# Mutating a minibinder against a DUF306 protein

The target was a DUF306 domain-containing protein from the bacterial family Halomonadaceae. The site of interest lay across several beta strands and their neighbouring loops, a surface with both hydrophobic and charged side chains.

Target sequence: MTLLRIRQLFSLAALTLVLSACSSQPSPQVDGSDSSGGVSGPVVGKRWNLLLVGTDEKLSMPSTPWFQIDGSGKVSGSDGCNQLTGTVALGDSHRIEFSDLATTRRACPQSDDAQRVRDMLDDAYRYLIDHDRLVFFGPNSLVLGGFRLAK

The starting minibinder, 67 residues long: DDDDDAAEFIRLLFSKFEDVKKSGGKLTAARLIPTPDGKYYRLRFYIEKDGKRRRKELQFLAPKSLQ

Co-folded model of the target and the binder:
């Protein structure tokens, strides 16, 4: 009778705690090598209007989601329903990390779509820019979505 | 700016998005998969049309900004 061979690769419960921490609070461990927490680069100082969440362009929102990063690393914008605020760290190799994302509390029929926009920003790990287009990627190189430079 | 590889990738991604939309499909899930030697990426994406999902892959030189 063949018994089930249990080769226990240790899977620490701590790994599950790390996953929980990653899902709830991104850490500002990105090395923003600019002075005193400021940020600079092609993504900073420009308004970015949502073009895609994932690969889906057909969000029906009361207004187009957008964000802007200022030189102090403060994020402002809209998730399509509510005003959005937060912070960002920029690092080498096009690293980006949004954190402390918060919204106003306006009721909105498209709240699921607004959550998708916030999740995209919260998951962002790297970015690429070509002229007026910006694409975000997750840590596993999944395309999270993209934006177009506002006029 | 001379980062033509990153620009080519972005244009390729959006071009595929438009091509799939024009064909009546929906492009879902796009991922960059690096080759083990780090010289290339494979762009893996899925197309949903008429309830069917098909996987497509393209290979191109890895942009320096993603290495």
């Amino acid at each position: 009778m063949t018994l089930l061979r249990i080769r226990q690769l240790f899977s620490l419960a701590a790994l599950t705690l790390v996953l929980s921490a990653c899902s709830s609070q991104p850490s500002p461990q990105v090395d923003g090598s600019d002075s005193s927490g400021g940020v600079s680069g092609p993504v900073v100082g420009k308004r970015w209007n949502l073009l895609l969440v994932g690969t889906d362009e057909k969000l029906s929102m009361p207004s187009t989601p957008w964000f802007q990063i200022d030189g102090s690393g403060k994020v402002s914008g809209s998730d399509g329903c509510n005003q959005l605020t937060g912070t960002v760290a920029l690092g080498d190799s096009h690293r980006i990390e949004f954190s402390d994302l918060a919204t106003t509390r306006r009721a909105c029929p498209q709240s699921d779509d607004a959550q998708r926009v916030r999740d995209m920003l919260d998951d962002a790990y790297r970015y690429l820019i070509d002229h007026d287009r910006l694409v975000f990627f997750g840590p596993n190189s999944l395309v999270l979505g993209g934006f177009r430079l506002a006029k | 700016d001379d980062d033509d590889d990153a620009a080519e990738f972005i244009r390729l991604l959006f071009s595929k998005f438009e091509d799939v939309k024009k064909s009546g499909g929906k492009l879902t899930a796009a991922r960059l998969i690096p080759t083990p030697d780090g010289k290339y990426y494979r762009l893996r994406f899925y197309i949903e049309k008429d309830g069917k999902r098909r996987r497509k892959e393209l290979q191109f030189l890895a942009p320096k900004s993603l290495q």

Each trial mutated the best design so far, called the template. All structures and outcomes here came from computational prediction, and none was measured.

## Trial 1: leucine 27 to histidine, arginine 31 to leucine

With these mutations in its first and second strands, the binder was predicted to bind worse. One made a hydrophobic side chain polar, and the other removed a positive charge. Neither design could be placed reliably on the target, so contacts offered no explanation.

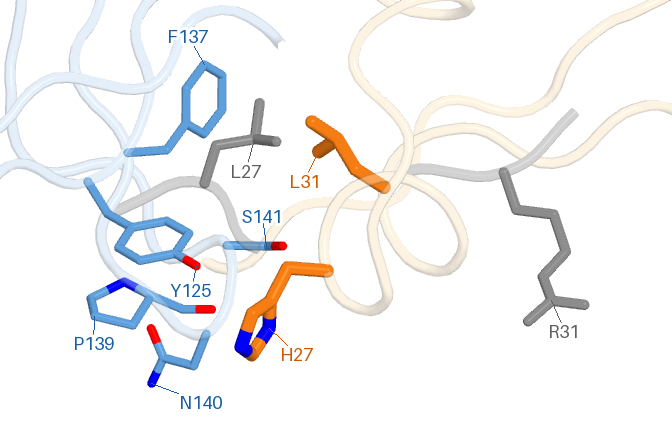
Arginine 31 to leucine and leucine 27 to histidine, with the old binder laid onto the new pose, old side chains in gray, new ones in orange, and target residues including Phe137 and Ser141 in blue. The close-ups each come from a single predicted structure, whose polar contacts are dashed; the text goes by what most predictions agree on, which may be fewer bonds.

## Trial 2: isoleucine 10 to proline, leucine 13 to phenylalanine

This pair in the first helix was predicted to bind better and became the template. The binder now took up a well-defined position. Pro10 rested against the target's Leu128, Ile129, Asp130, Arg133 and Val135, while Phe13 met its Leu52 and Val143.

Proline is often tolerated near the start of a helix, and phenylalanine offers a broad face to hydrophobic neighbours. Either could have helped, but the mutations were not tested separately.

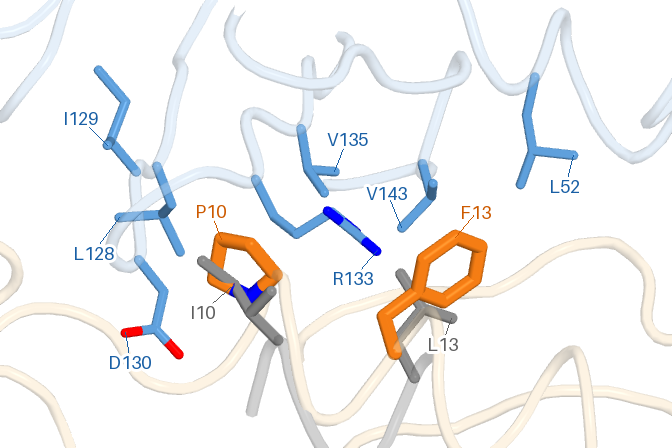
Isoleucine 10 to proline and leucine 13 to phenylalanine, with target residues including Leu52, Leu128, Val135 and Val143.

## Trial 3: alanine 30 to arginine, leucine 66 to proline

The variant with these two loop mutations was predicted to bind far worse. In the template, Ala30 had nestled against the target's Val143, their backbones hydrogen bonded, and Leu66 had touched target Leu128. The variant had no dependable placement. A long arginine may have crowded the backbone pairing, though proline could also have disturbed its own loop.

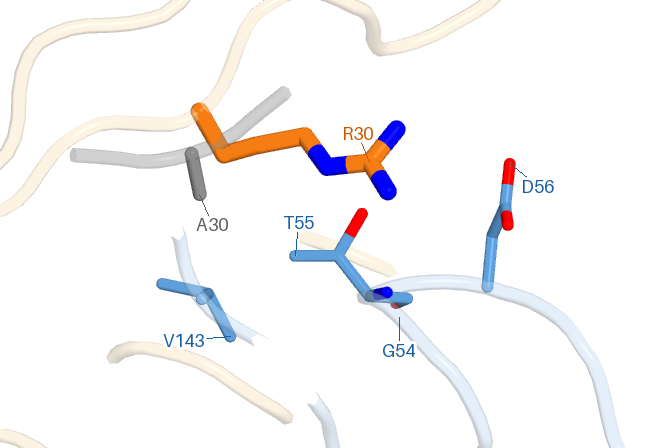
Alanine 30 to arginine, beside target Gly54, Thr55, Asp56 and Val143.

## Trial 4: arginine 11 to glutamate, alanine 30 to leucine

Changing the helix and loop together gave a design predicted to bind much worse, with no clear docking position. The binder's Arg11 had formed a salt bridge with target Asp130 and a hydrogen bond to target His131. Glutamate would probably repel that aspartate, while leucine added bulk where alanine had fitted against target Val143.

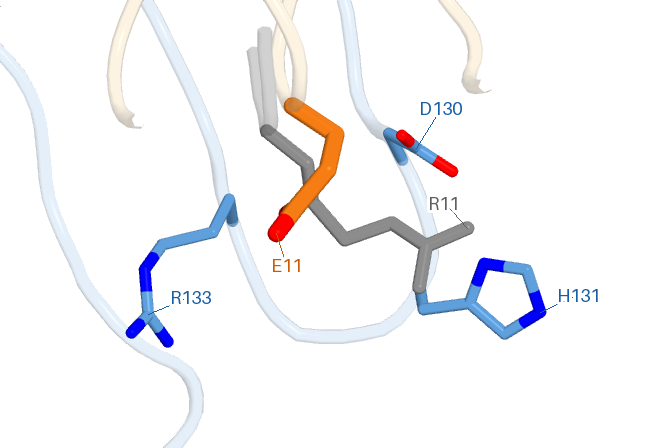
Arginine 11 to glutamate near target Asp130, His131 and Arg133, with the variant laid onto the earlier pose.

## Trial 5: alanine 6 to glutamate, arginine 31 to serine

This combination was predicted to bind worse, and its position on the target became uncertain. Ala6, in a binder loop, had made no lasting contact, but Arg31 had lain along the target's Ser141 and Leu142. Serine may have been too short to cover that surface. The glutamate also added charge to an already acidic end of the binder.

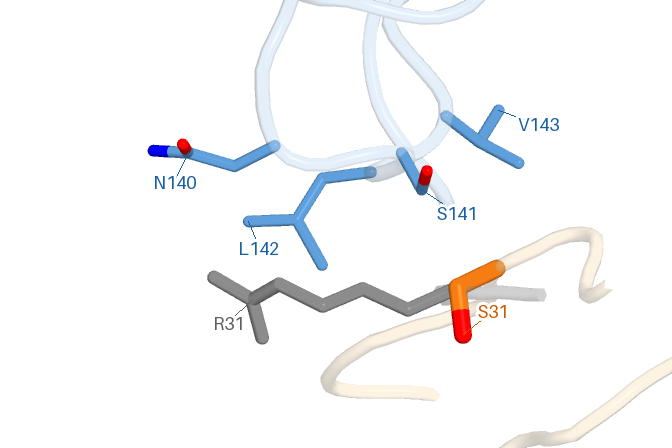
Arginine 31 to serine, alongside target Asn140, Ser141, Leu142 and Val143.

## Trial 6: alanine 7 to leucine, arginine 11 to glutamate

Carrying these mutations, the binder was predicted to bind far worse and no longer docked convincingly. Its loop residue Ala7 had only grazed target Ile129 and Asp130. As in trial 4, glutamate replaced the arginine that paired with Asp130. The repeat suggested that a negative charge was unwelcome there, although another mutation accompanied it each time.

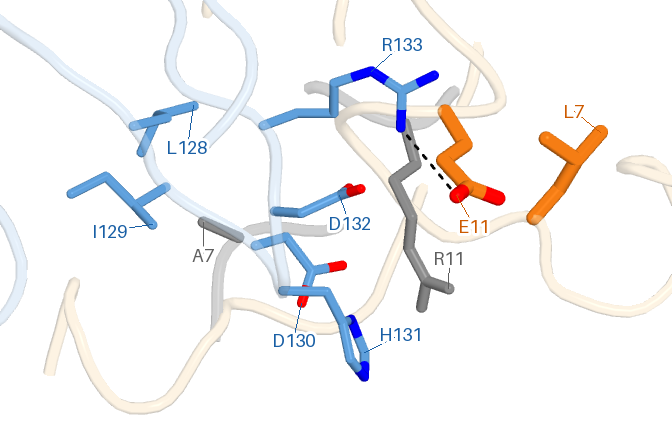
Arginine 11 to glutamate and alanine 7 to leucine, with the target stretch from Leu128 to Arg133.

## Trial 7: leucine 27 to glutamine, alanine 29 to serine

These polar replacements, in the first strand and the following loop, left the design predicted to bind much worse. Both original residues had just brushed the target's Thr55, yet the variant could not be placed with confidence. Such light contacts did not explain so large an effect. The mutations may have unsettled the binder's own packing.

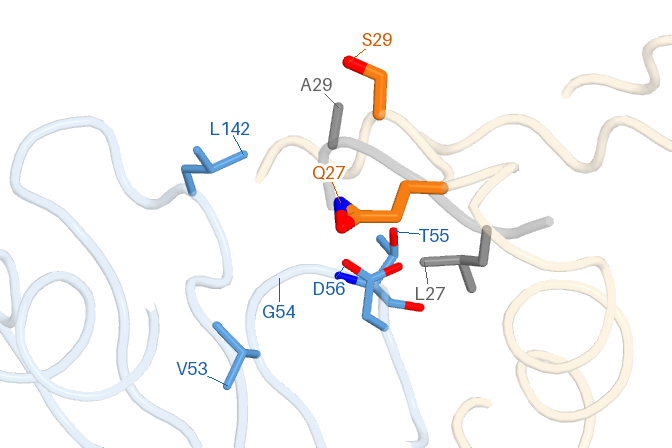
Leucine 27 to glutamine and alanine 29 to serine near target Thr55 and Asp56, with the variant laid onto the earlier pose.

## Trial 8: phenylalanine 14 to leucine, phenylalanine 17 to lysine

Without these two rings on its helix, the binder was predicted to bind far worse. Phe14 had packed against the target's Leu51, Leu52, Arg133, Val135 and Gly146, and Phe17 against its Leu52, Thr55 and Glu57. No reliable arrangement remained afterwards. A smaller leucine and a charged lysine probably covered the hydrophobic patch around Leu52 poorly.

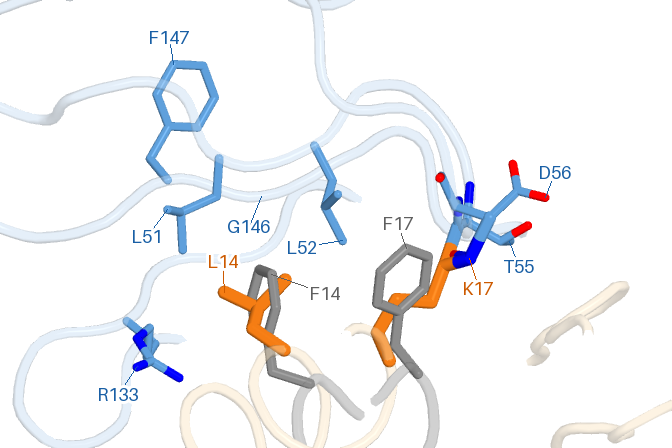
Phenylalanine 14 to leucine and phenylalanine 17 to lysine, with target residues including Leu51, Leu52, Thr55 and Arg133.

## Trial 9: alanine 7 to arginine, phenylalanine 17 to arginine

The double arginine variant was predicted to bind worse. Arg7 found no stable partner. Arg17 still touched target Leu52 and reached target Asp56, forming a salt bridge and a hydrogen bond to its backbone. However, it sat near the target's positive Lys58, and the binder's Lys21 lost its salt bridge with target Glu57. The new contacts, including some extra packing elsewhere, apparently did not repay these costs.

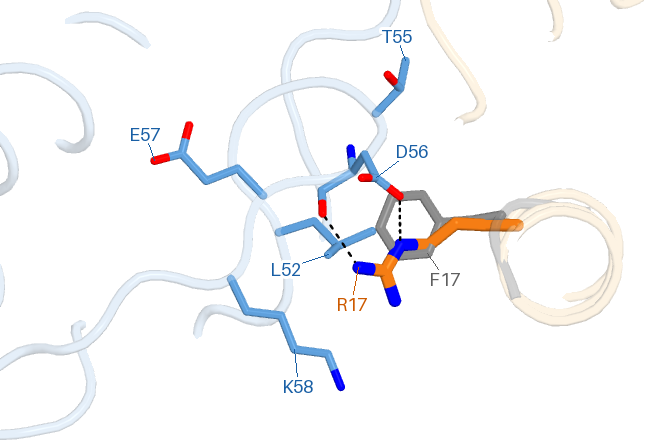
Phenylalanine 17 to arginine, among target Leu52, Thr55, Asp56, Glu57 and Lys58.

## Trial 10: leucine 27 to methionine

With this single mutation in the first strand, the design was predicted to bind better, and it became the template. Where leucine had skimmed target Thr55, Met27 packed against it and made a backbone hydrogen bond to it. Methionine's flexible, nonpolar chain may have let the strand settle closer.

Elsewhere, the binder's Phe9 gained packing against target Val135, and its Glu8 and Ser65 made backbone hydrogen bonds to target Asp130 and His94, respectively.

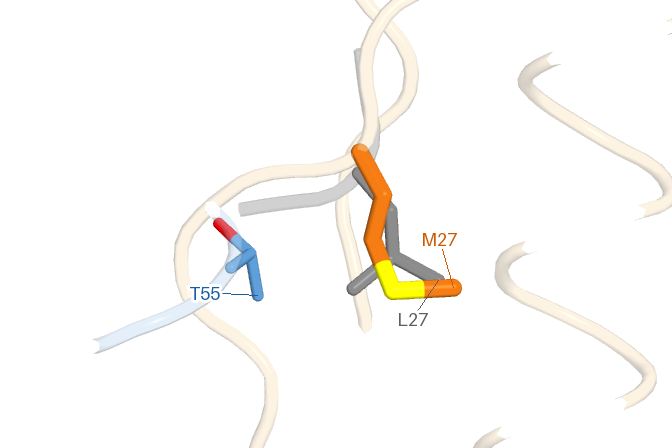
Leucine 27 to methionine, next to target Thr55.

## Trial 11: leucine 12 to isoleucine, leucine 58 to isoleucine

These conservative swaps, in the helix and fourth strand, produced a binder predicted to bind far better, and both were carried forward. Neither position contacted the target consistently before or after. The binder's Glu8 even lost its hold on target Asp130, as did Pro10 on target Arg133, so the contacts did not explain the gain. Isoleucine branches nearer the backbone than leucine and may have adjusted the binder's fold.

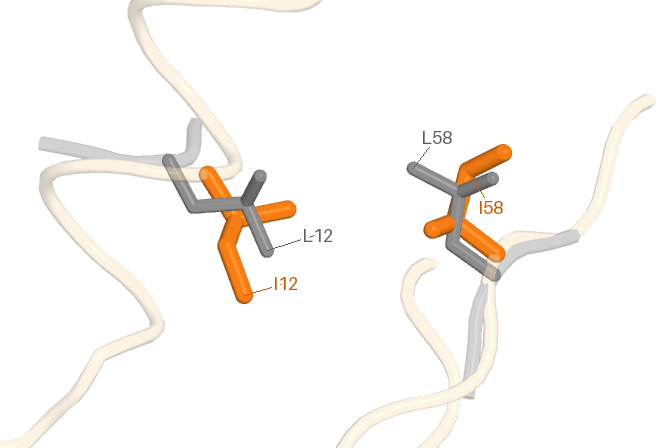
Leucine 12 to isoleucine and leucine 58 to isoleucine, with no target residue close enough to be drawn.

## Trial 12: alanine 6 to leucine, arginine 42 to leucine

The design with these added leucines was predicted to bind worse. Leu6 reached from its loop to target Leu128, a contact alanine had lacked, while position 42 in the third strand stayed out of the interface. The added hydrophobic contact did not account for the decline, whose cause remained unclear.

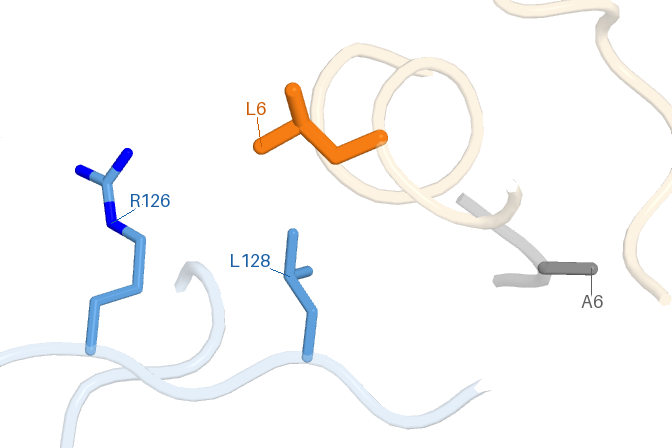
Alanine 6 to leucine near target Arg126 and Leu128, with the old binder laid onto the new pose.

## Trial 13: alanine 30 to valine, arginine 31 to leucine

Mutated at these adjacent positions, the binder was predicted to bind far worse. Val30 kept alanine's packing and backbone pairing with target Val143. Leu31 still touched target Leu142, but lacked arginine's contact with target Ser141 and its hydrogen bond to the backbone of target Asn140. The helix gained some contacts, though its Phe13 left target Thr55. Leucine's side chain cannot donate a hydrogen bond, which may explain part of the loss.

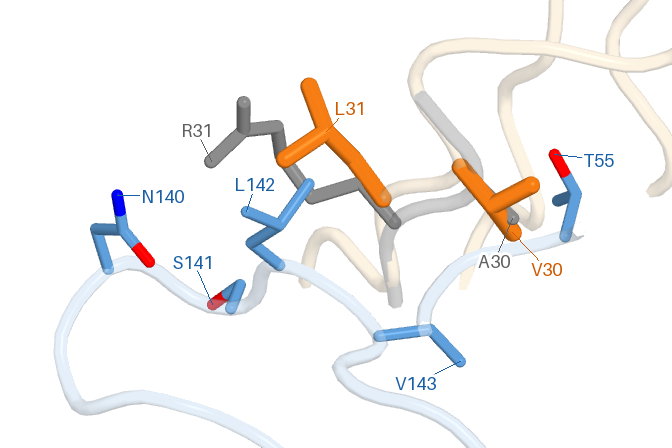
Alanine 30 to valine and arginine 31 to leucine, with target Thr55 and the loop from Asn140 to Val143.

## Trial 14: aspartate 2 to asparagine, phenylalanine 17 to arginine

This variant was predicted to bind worse. Position 2, in the binder's opening loop, had no regular partner in either form. Arg17 again engaged target Asp56, while the binder's Lys21 and Lys26 lost their salt bridges to target Glu57 and Asp56. Although Glu8 and Pro10 on the binder regained contacts, the arginine seemed to displace existing charge pairs.

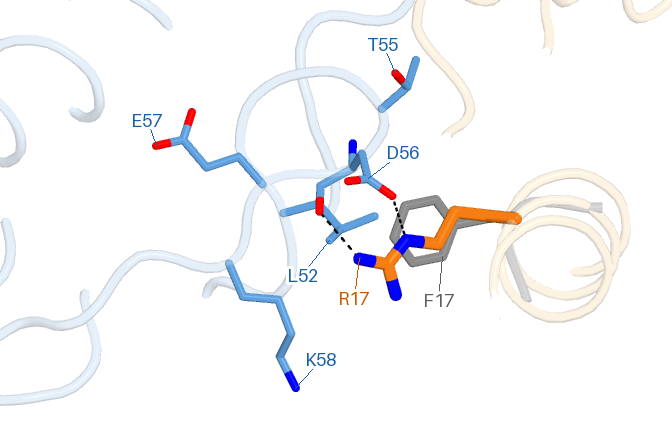
Phenylalanine 17 to arginine, with target residues including Leu52, Asp56 and Glu57.

## Trial 15: phenylalanine 17 to arginine, valine 20 to alanine

Together, these helix mutations gave a design predicted to bind much worse. Arg17 paired with target Asp56 and hydrogen bonded to the backbone of target Thr55, and the same lysine salt bridges disappeared. The binder's Arg11 gained one with target Asp130. Position 20 never engaged the target steadily, so any harm from alanine may have come through looser packing within the binder.

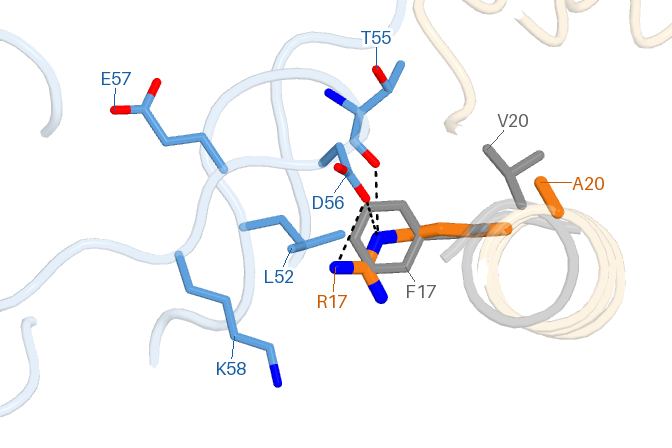
Phenylalanine 17 to arginine and valine 20 to alanine, with target Leu52 and Thr55 through Lys58.

## Trial 16: alanine 30 to valine, leucine 32 to valine

With valines in the loop and second strand, the binder was predicted to bind far worse. Val30 retained the contacts with target Val143, and Val32 kept both the packing against target Phe137 and the backbone hydrogen bonding with target Ser141. The binder's Lys26 lost its salt bridge to target Asp56, while the helix gained some packing. These shifts hardly explained the size of the drop, though valine's branching may have strained the fit.

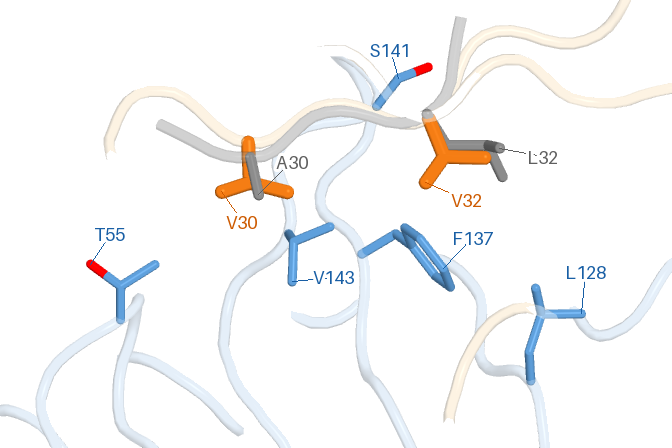
Alanine 30 to valine and leucine 32 to valine, with target residues including Phe137, Ser141 and Val143.

## The resulting design

The best design came from trial 11 and was predicted to bind far better than the start, with a confidently modelled interface. It carried isoleucine 10 to proline, leucine 12 to isoleucine, leucine 13 to phenylalanine, leucine 27 to methionine and leucine 58 to isoleucine.

Its sequence: DDDDDAAEFPRIFFSKFEDVKKSGGKMTAARLIPTPDGKYYRLRFYIEKDGKRRRKEIQFLAPKSLQ

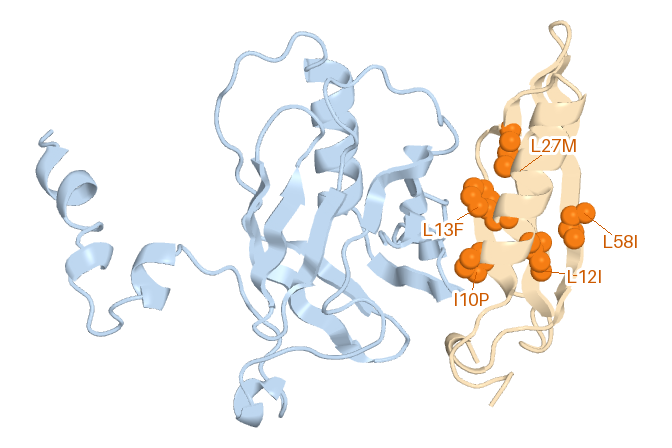
The whole final complex, with the target in pale blue, the binder in pale orange and side chains that differ from the start as orange spheres.

## What this target wants from a binder

The predictions favored a hydrophobic helix face. The binder's Phe9 and compact Pro10 covered the region around target Leu128, while its aromatic Phe13, Phe14 and Phe17 gathered around target Leu52. At the edge, flexible Met27 met target Thr55, and positive Lys21 and Lys26 paired with target Glu57 and Asp56.

They also favored backbone pairing with the target's Ser141 and Val143, through a binder segment with a small alanine at 30, a hydrogen-bonding arginine at 31 and a leucine at 32 against target Phe137. Away from the interface, isoleucines at binder positions 12 and 58 were favored as a pair.

The binder changes to avoid, judging by the predictions, were larger residues at 30, loss of arginine at 31, negative charge at 11, positive charge at 17 and polar side chains at 27. Each was tested only alongside another mutation, so these warnings rest on recurring patterns rather than isolated effects.